Scientist: The target is the TrbG/VirB9 family P-type conjugative transfer protein from Pseudomonadota.

Target sequence: LIIGYRIGARGRHAPAWTPERVFDDGSKTYIQFAPDLGTTEAPPLFVIGENKQAELVNYRVQGRYYVIDRLISVAELRLGSKKQEVVRIERQRDGRS

Starting nanobody, numbered sequentially: EVQLQASGGGLVQAGGSLRLSCAASGRTSSIKIMAWFRQAPGKEREFVTAILWSTGITSYTDSVKGRFTISRDNAKNTVYLEMNSLKPEDTAVYYCATLIKYRGNIYTDESNYDYWGQGTQVTVSS

Computed backbone of the complex, before any changes:
């Protein structure tokens, strides 16, 4: 069974810091950024619940990866204070949507 | 540095409510996350809830979801914990804590928190 992730900007244009891919191993979720993430401002990660509210989520920064000790259905990376750049990450059902 | 003063604890019957406060002073502009932890007698201190200061985004441990609400008052540099439908299992000393470094963190791990309040006792009788 193949599980994929959709990565999409909430605005018209993808931010420069948009992840290259997202994947999981059945227990942990990995968000992979471009190799120079350390020189780029790291976007905070949030999970989105069924009520559409964002919640904090634990993650570690390991090189160019965020590592999350759980599976996620819907998450967002949000960078900026007033007009945030937002990238949405959605775990897909088998097959593309 | 940041100083934290927790208050609002007390004795309450099961099913009752309490509201805790945690007032921050000092270099409060450095605060990134404010959290509540609790320690029941004979147990390790455990995460209860946290709020990201800049956005108001929260998280709750499973056992308190739907019963506890964390909120903030930026003007007063204070967070509140509204505790409803209290159970004897909620009996603990409640500590507020602040995390001032925010770059990929485990906000449920007490070792990542920089400053701690003295705690306030909550006792829920059956």
């Amino acid at each position: 069974l193949i599980i994929g992730y959709r990565i999409g900007a909430r605005g018209r244009h993808a931010p420069a810091w948009t992840p290259e891919r997202v994947f999981d191993d059945g227990s942990k979720t990995y968000i992979q950024f471009a190799p120079d993430l350390g020189t780029t401002e790291a976007p905070p990660l949030f999970v989105i619940g069924e009520n559409k509210q964002a919640e904090l989520v634990n993650y570690r920064v390991q090189g160019r990866y965020y590592v999350i000790d759980r599976l996620i259905s819907v998450a967002e990376l949000r960078l900026g204070s007033k007009k945030q750049e937002v990238v949405r990450i959605e775990r897909q059902r088998d097959g593309r949507s | 540095e940041v100083q934290l003063q927790a208050s609002g604890g007390g004795l309450v019957q099961a099913g009752g409510s309490l509201r805790l406060s945690c007032a921050a002073s000092g270099r409060t502009s450095s605060i990134k996350i404010m959290a509540w932890f609790r320690q029941a007698p004979g147990k390790e201190r455990e995460f209860v809830t946290a709020i990201l200061w800049s956005t108001g985004i929260t998280s709750y441990t499973d056992s308190v979801k739907g019963r506890f609400t964390i909120s903030r008052d930026n003007a007063k540099n204070t967070v509140y914990l509204e505790m409803n439908s209290l159970k004897p299992e909620d009996t603990a000393v409640y500590y507020c804590a602040t995390l001032i470094k925010y770059r990929g963190n485990i906000y449920t791990d007490e070792s990542n928190y920089d400053y701690w309040g003295q705690g306030t006792q909550v006792t829920v009788s059956s």

Colleague: Every structure and binding effect here is computed, not measured.

Scientist: If the binder carried L52V/T108Y, would it lose grip on the target?

Colleague: Yes, its predicted grip loosens sharply. L52 in CDR2 rests against the target's F46 and L56, while T108 in CDR3 hydrogen-bonds to the target's N58. Valine shortens one side chain and tyrosine greatly enlarges the other. The variant has no reliable placement, so either could be responsible.

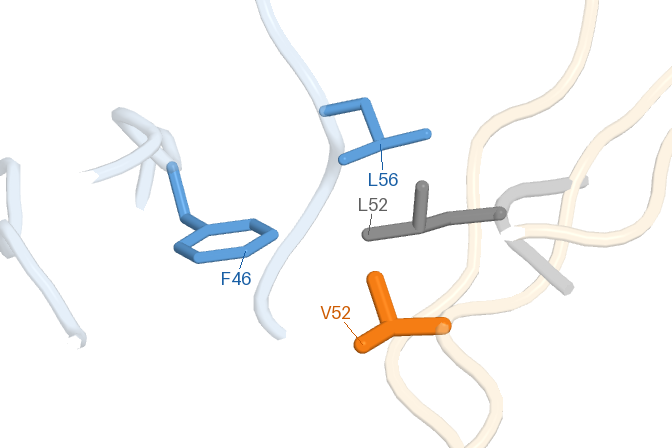
L52V beside target F46 and L56, with the old side chain gray, the new one orange and target residues blue. Only one of the repeated predictions is pictured each time, with dashes for its possible hydrogen bonds; only those that persist from model to model count as bonds in the text.

Scientist: Relative to the starting design, would Y102V/Y107F be expected to raise or lower binding?

Colleague: Raise it, most likely, making this the current lead. In CDR3, V102 gives up only a glancing contact with target Y59. F107 loses tyrosine's hydrogen bond to the target's L56 backbone, but still lies along L56, V57 and N58 and keeps its backbone bond to N58. The hydroxyl seems dispensable, though the contacts don't explain the gain.

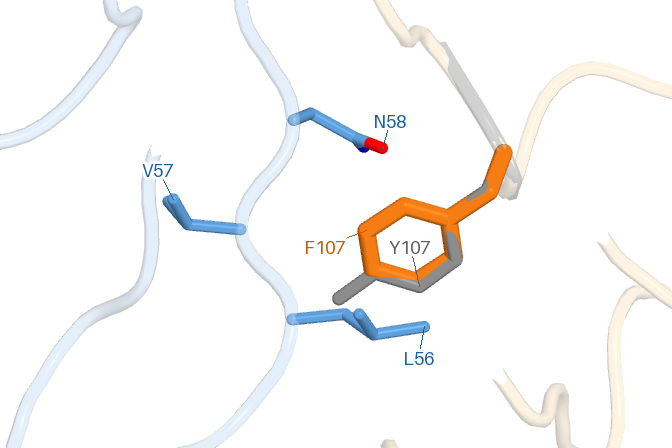
Y107F beside target L56, V57 and N58.

Scientist: Is the binder improved by A50N/N105Y/I106T?

Colleague: It appears not; predicted binding worsens greatly, with no dependable pose. In the lead, A50 grazes target L56, N105 pairs backbones with target Y59, and I106 covers target N58, Y59 and R60. Smaller, polar threonine may cover that stretch poorly, but the other mutations could matter too.

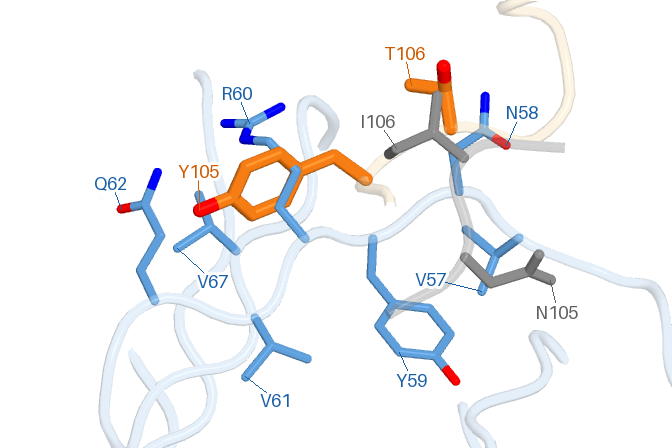
N105Y/I106T, laid onto the lead's pose, near target N58, Y59 and R60.

Scientist: In what direction, if any, would L52P/T108K move binding?

Colleague: Steeply downward, by prediction, and the arrangement becomes uncertain. Proline could distort CDR2 where L52 meets target F46 and L56. Long, charged lysine may not reproduce threonine's short-range hydrogen bond to target N58.

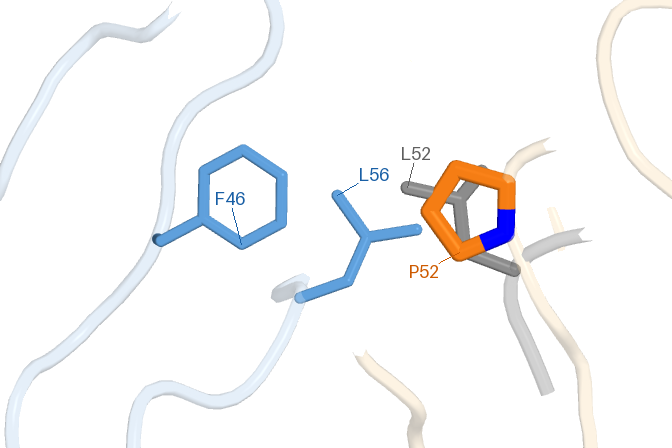
L52P beside target F46 and L56.

Scientist: Suppose I33L/S59L were introduced. What would happen to binding?

Colleague: It would probably weaken a great deal. I33 in CDR1 has no consistent target contact, whereas the small S59 in CDR2 sits against target L56. Leucine might crowd that spot, but without a trustworthy pose that remains an inference.

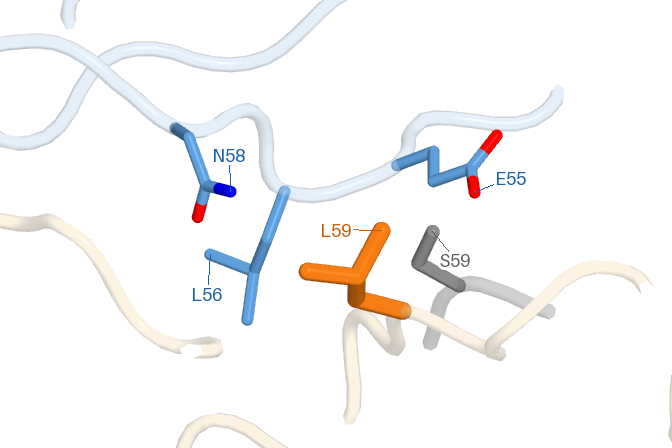
S59L beside target E55, L56 and N58.

Scientist: Would L52D/L99F/N105R cost the binder its grip?

Colleague: No, its modelled grip tightens, and this becomes the current lead. D52 keeps the contact with target F46 but loses L56, so leucine isn't essential there. Position 99 in CDR3 stays off the target. R105, like asparagine, lies against target Y59 and bonds to it backbone to backbone. These contacts don't reveal the source of the gain.

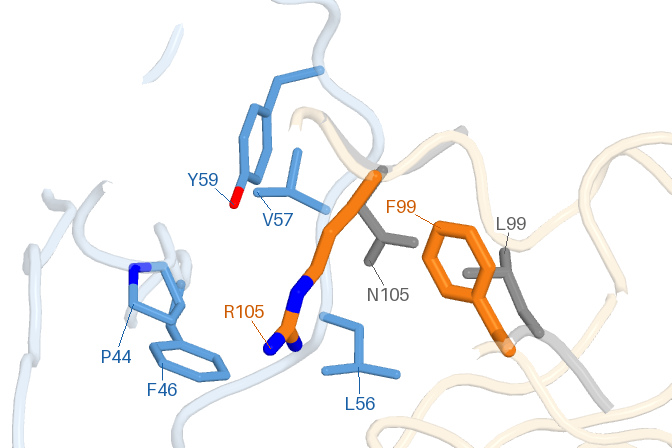
N105R/L99F, with target P44, F46, L56, V57 and Y59.

Scientist: Against that lead, should A50E/T58D/R105K raise or lower binding?

Colleague: Lower it, most likely by a lot, leaving no credible pose. The binder's A50 borders the hydrophobic target L56, and its T58 pairs backbones with that same residue. Putting two acids there may be costly. Lysine keeps the charge at 105, beside target Y59, but its effect can't be separated out.

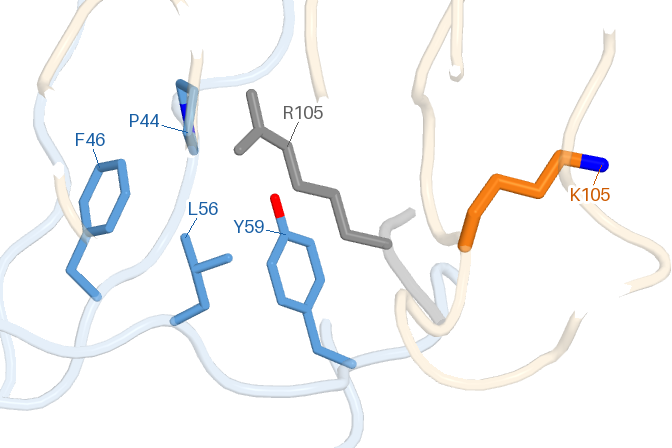
R105K, laid onto the lead's pose, near target P44, F46, L56 and Y59.

Scientist: Does D52G/R105W improve the design?

Colleague: It appears not; predicted binding worsens. W105 keeps the backbone bond and contact with target Y59, and spreads onto P44, F46 and L56. But G52 loses target F46 and only brushes L56. Glycine may leave CDR2 too flexible, or tryptophan may fit awkwardly; either way, broader contact doesn't guarantee a better design.

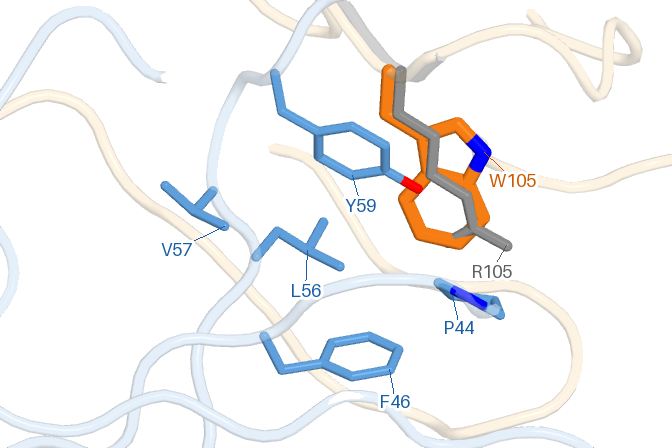
R105W among target P44, F46, L56, V57 and Y59.

Scientist: Which way, if any, would I33F/R103K move binding?

Colleague: Downward, in the prediction. The larger F33 turns a faint touch on target L56 into real packing, but the binder's D52 loses target F46. K103 in CDR3 skims target V61 just as arginine does. The new ring may displace CDR2, trading one contact for another.

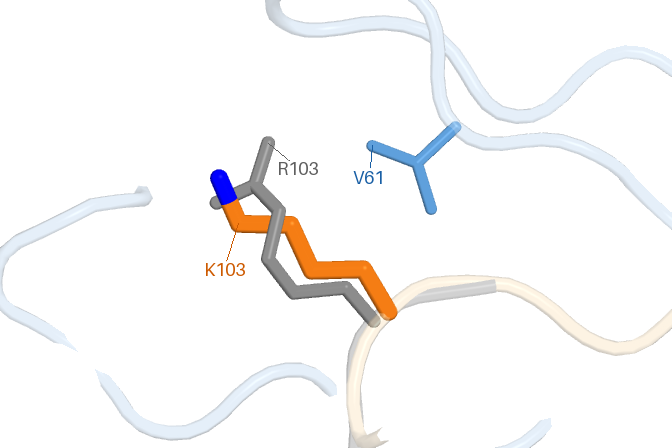
R103K beside target V61.

Scientist: Suppose the binder took F107I/T108Y. What then?

Colleague: Binding would probably weaken severely. I107 keeps the backbone bond to target N58 and the contact with L56, but no longer lies against V57 and N58. Y108 touches target N58 without threonine's hydrogen bond. Both changes plausibly loosen the hold on this stretch.

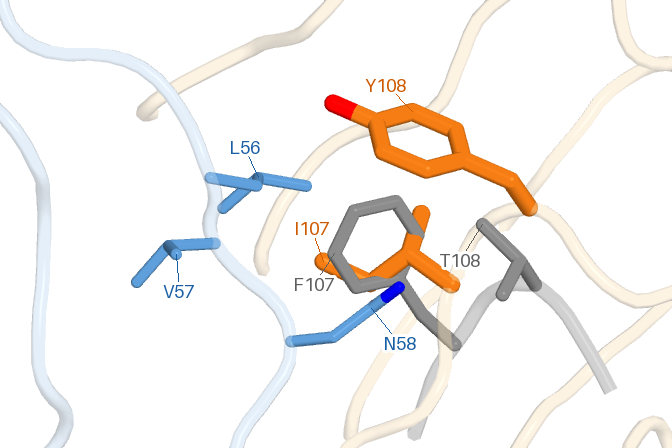
F107I/T108Y beside target L56, V57 and N58.

Scientist: Would a T55M/F107Q variant lose its hold?

Colleague: Yes, its predicted hold loosens drastically, and its placement is unclear. T55 in CDR2 only grazes target F46 and Q84, while F107 spans target L56 through N58. Flexible, polar glutamine is probably a poor substitute for that flat ring, though methionine may contribute.

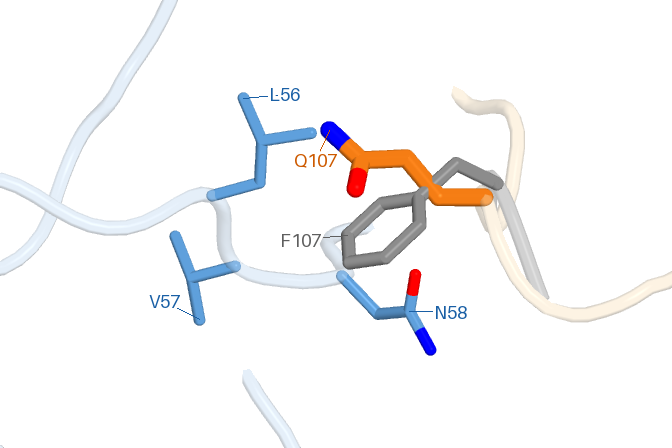
F107Q, laid onto the lead's pose, near target L56, V57 and N58.

Scientist: Compared with the current lead, would you expect K32S/G104S/F107E to raise or lower binding?

Colleague: Lower it, most likely by a wide margin, with no settled pose. In the lead, K32 in CDR1 lightly touches target E41, and G104 in CDR3 brushes target Y59 and V61. Those are marginal contacts, so I suspect the charged glutamate replacing the ring beside target L56 and V57.

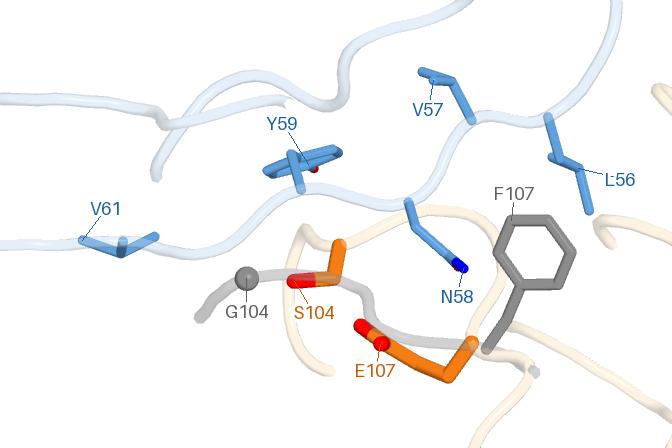
F107E/G104S, laid onto the lead's pose, near target L56, V57, N58, Y59 and V61.

Scientist: Is T58L/R105V an improvement?

Colleague: It appears not; computed binding worsens. L58 retains the backbone pairing with target L56, and V105 retains both the pairing and the contact with target Y59. The contacts don't explain the decline, but preserving those bonds is evidently not enough.

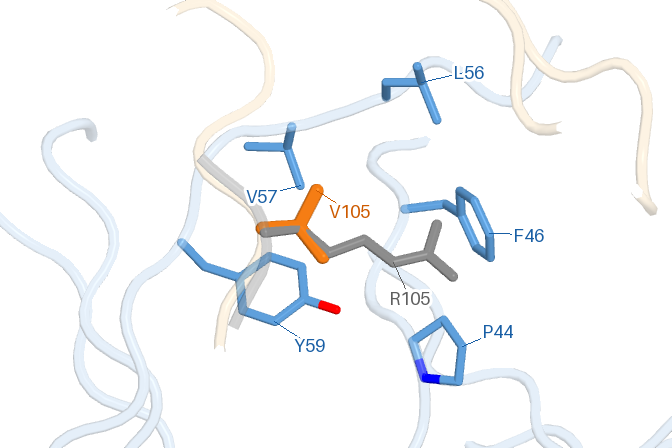
R105V near target P44, F46, L56, V57 and Y59.

Scientist: In what direction would S54T/S59G take binding?

Colleague: Upward, by prediction, so this becomes the current lead. In CDR2, S54 has no lasting target contact, but threonine, with its extra methyl, reaches target S81. G59 only brushes target L56, where serine rested against it. The new contact may help, as may the extra room; neither is tested alone.

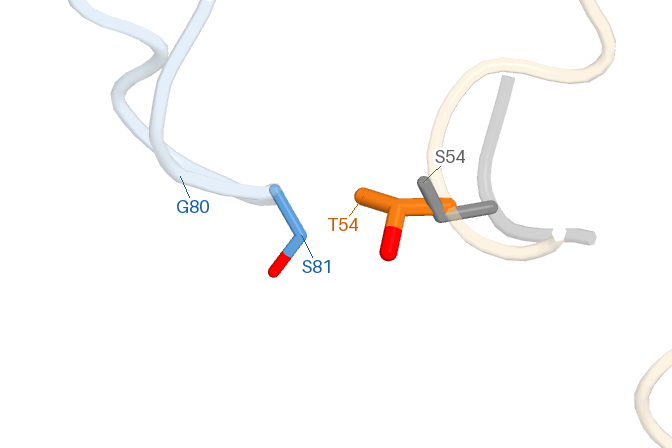
S54T beside target G80 and S81.

Scientist: What would happen to binding with T58Y/R105I?

Colleague: It would probably fall substantially. Y58 loses the backbone pairing with target L56 and merely skims A54, E55 and L56. I105 keeps its bond and contact with target Y59, but misses P44, which arginine reaches in this lead. The bulky ring may push CDR2 out of alignment, and isoleucine's shorter reach may add to the loss.

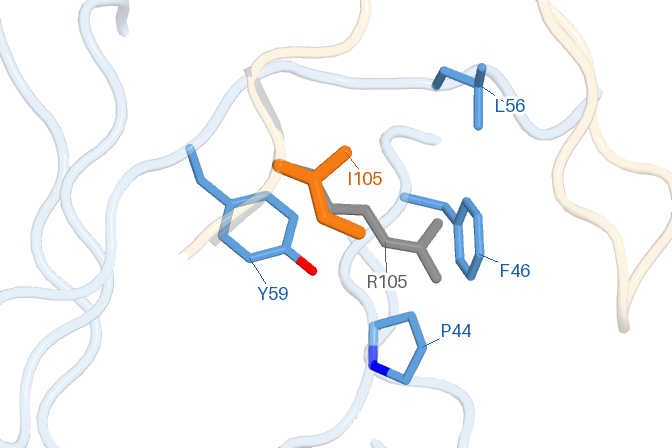
R105I near target P44, F46, L56 and Y59.

Scientist: Would G104S/F107L weaken the grip?

Colleague: Yes, the predicted grip loosens. There are gains: S104 meets target R60 and hydrogen-bonds to the V61 backbone, I33 settles against target L56, and R105 bonds to the target backbone at L45 and V57. But L107 keeps only its contact with target L56 and backbone bond to N58, losing the packing against V57 and N58. R105 also leaves target P44, and T108 loses its bond to target N58. The gains apparently can't make up for these losses.

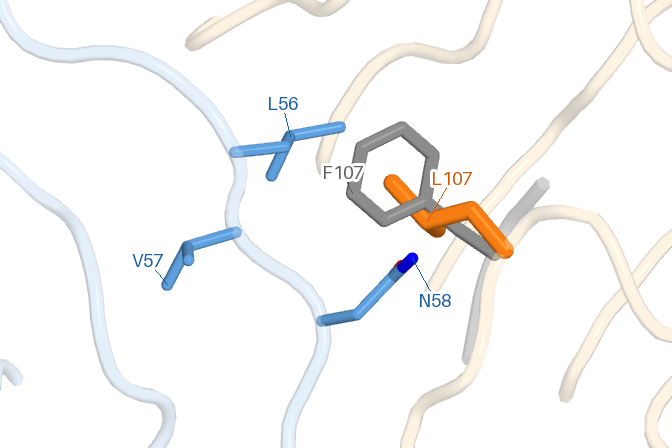
F107L beside target L56, V57 and N58.

Scientist: Which design comes out best overall?

Colleague: The one carrying L52D/S54T/S59G/L99F/Y102V/N105R/Y107F. It is predicted to bind far better than the start, with a confidently modelled interface.

Its sequence is: EVQLQASGGGLVQAGGSLRLSCAASGRTSSIKIMAWFRQAPGKEREFVTAIDWTTGITGYTDSVKGRFTISRDNAKNTVYLEMNSLKPEDTAVYYCATFIKVRGRIFTDESNYDYWGQGTQVTVSS

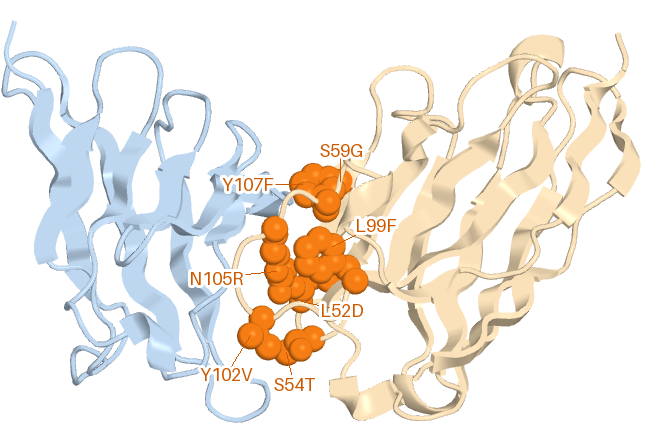
The whole final complex, with the target pale blue, the binder pale orange and side chains that differ from the start as orange spheres.

Scientist: So what does this target want from a binder?

Colleague: The predictions favor holding the target's L56 to R60 stretch through both backbone bonds and close-fitting side chains. Binder positions 58, 107 and 105 bond through their backbones to target L56, N58 and Y59, respectively.

In CDR3, they favor an aromatic ring at 107, with phenylalanine sufficient; every variant with an aliphatic, polar or acidic replacement fares worse. They also favor threonine at 108 to hydrogen-bond with target N58, isoleucine at 106 across target N58 to R60, and arginine's reach at 105 toward target P44 and Y59. R103 adds contact with target V61.

In CDR2, the unchanged I57 covers target F46, A54 to L56 and R78. The favored combination surrounds it with aspartate at 52 against target F46, threonine at 54 against target S81, threonine at 58 and glycine at 59.

The predictions discourage extra bulk or charge at binder positions 50, 58, 59 and 108, and new contacts gained at the expense of established ones. Because the mutations all come in combinations, each single-position preference remains an inference.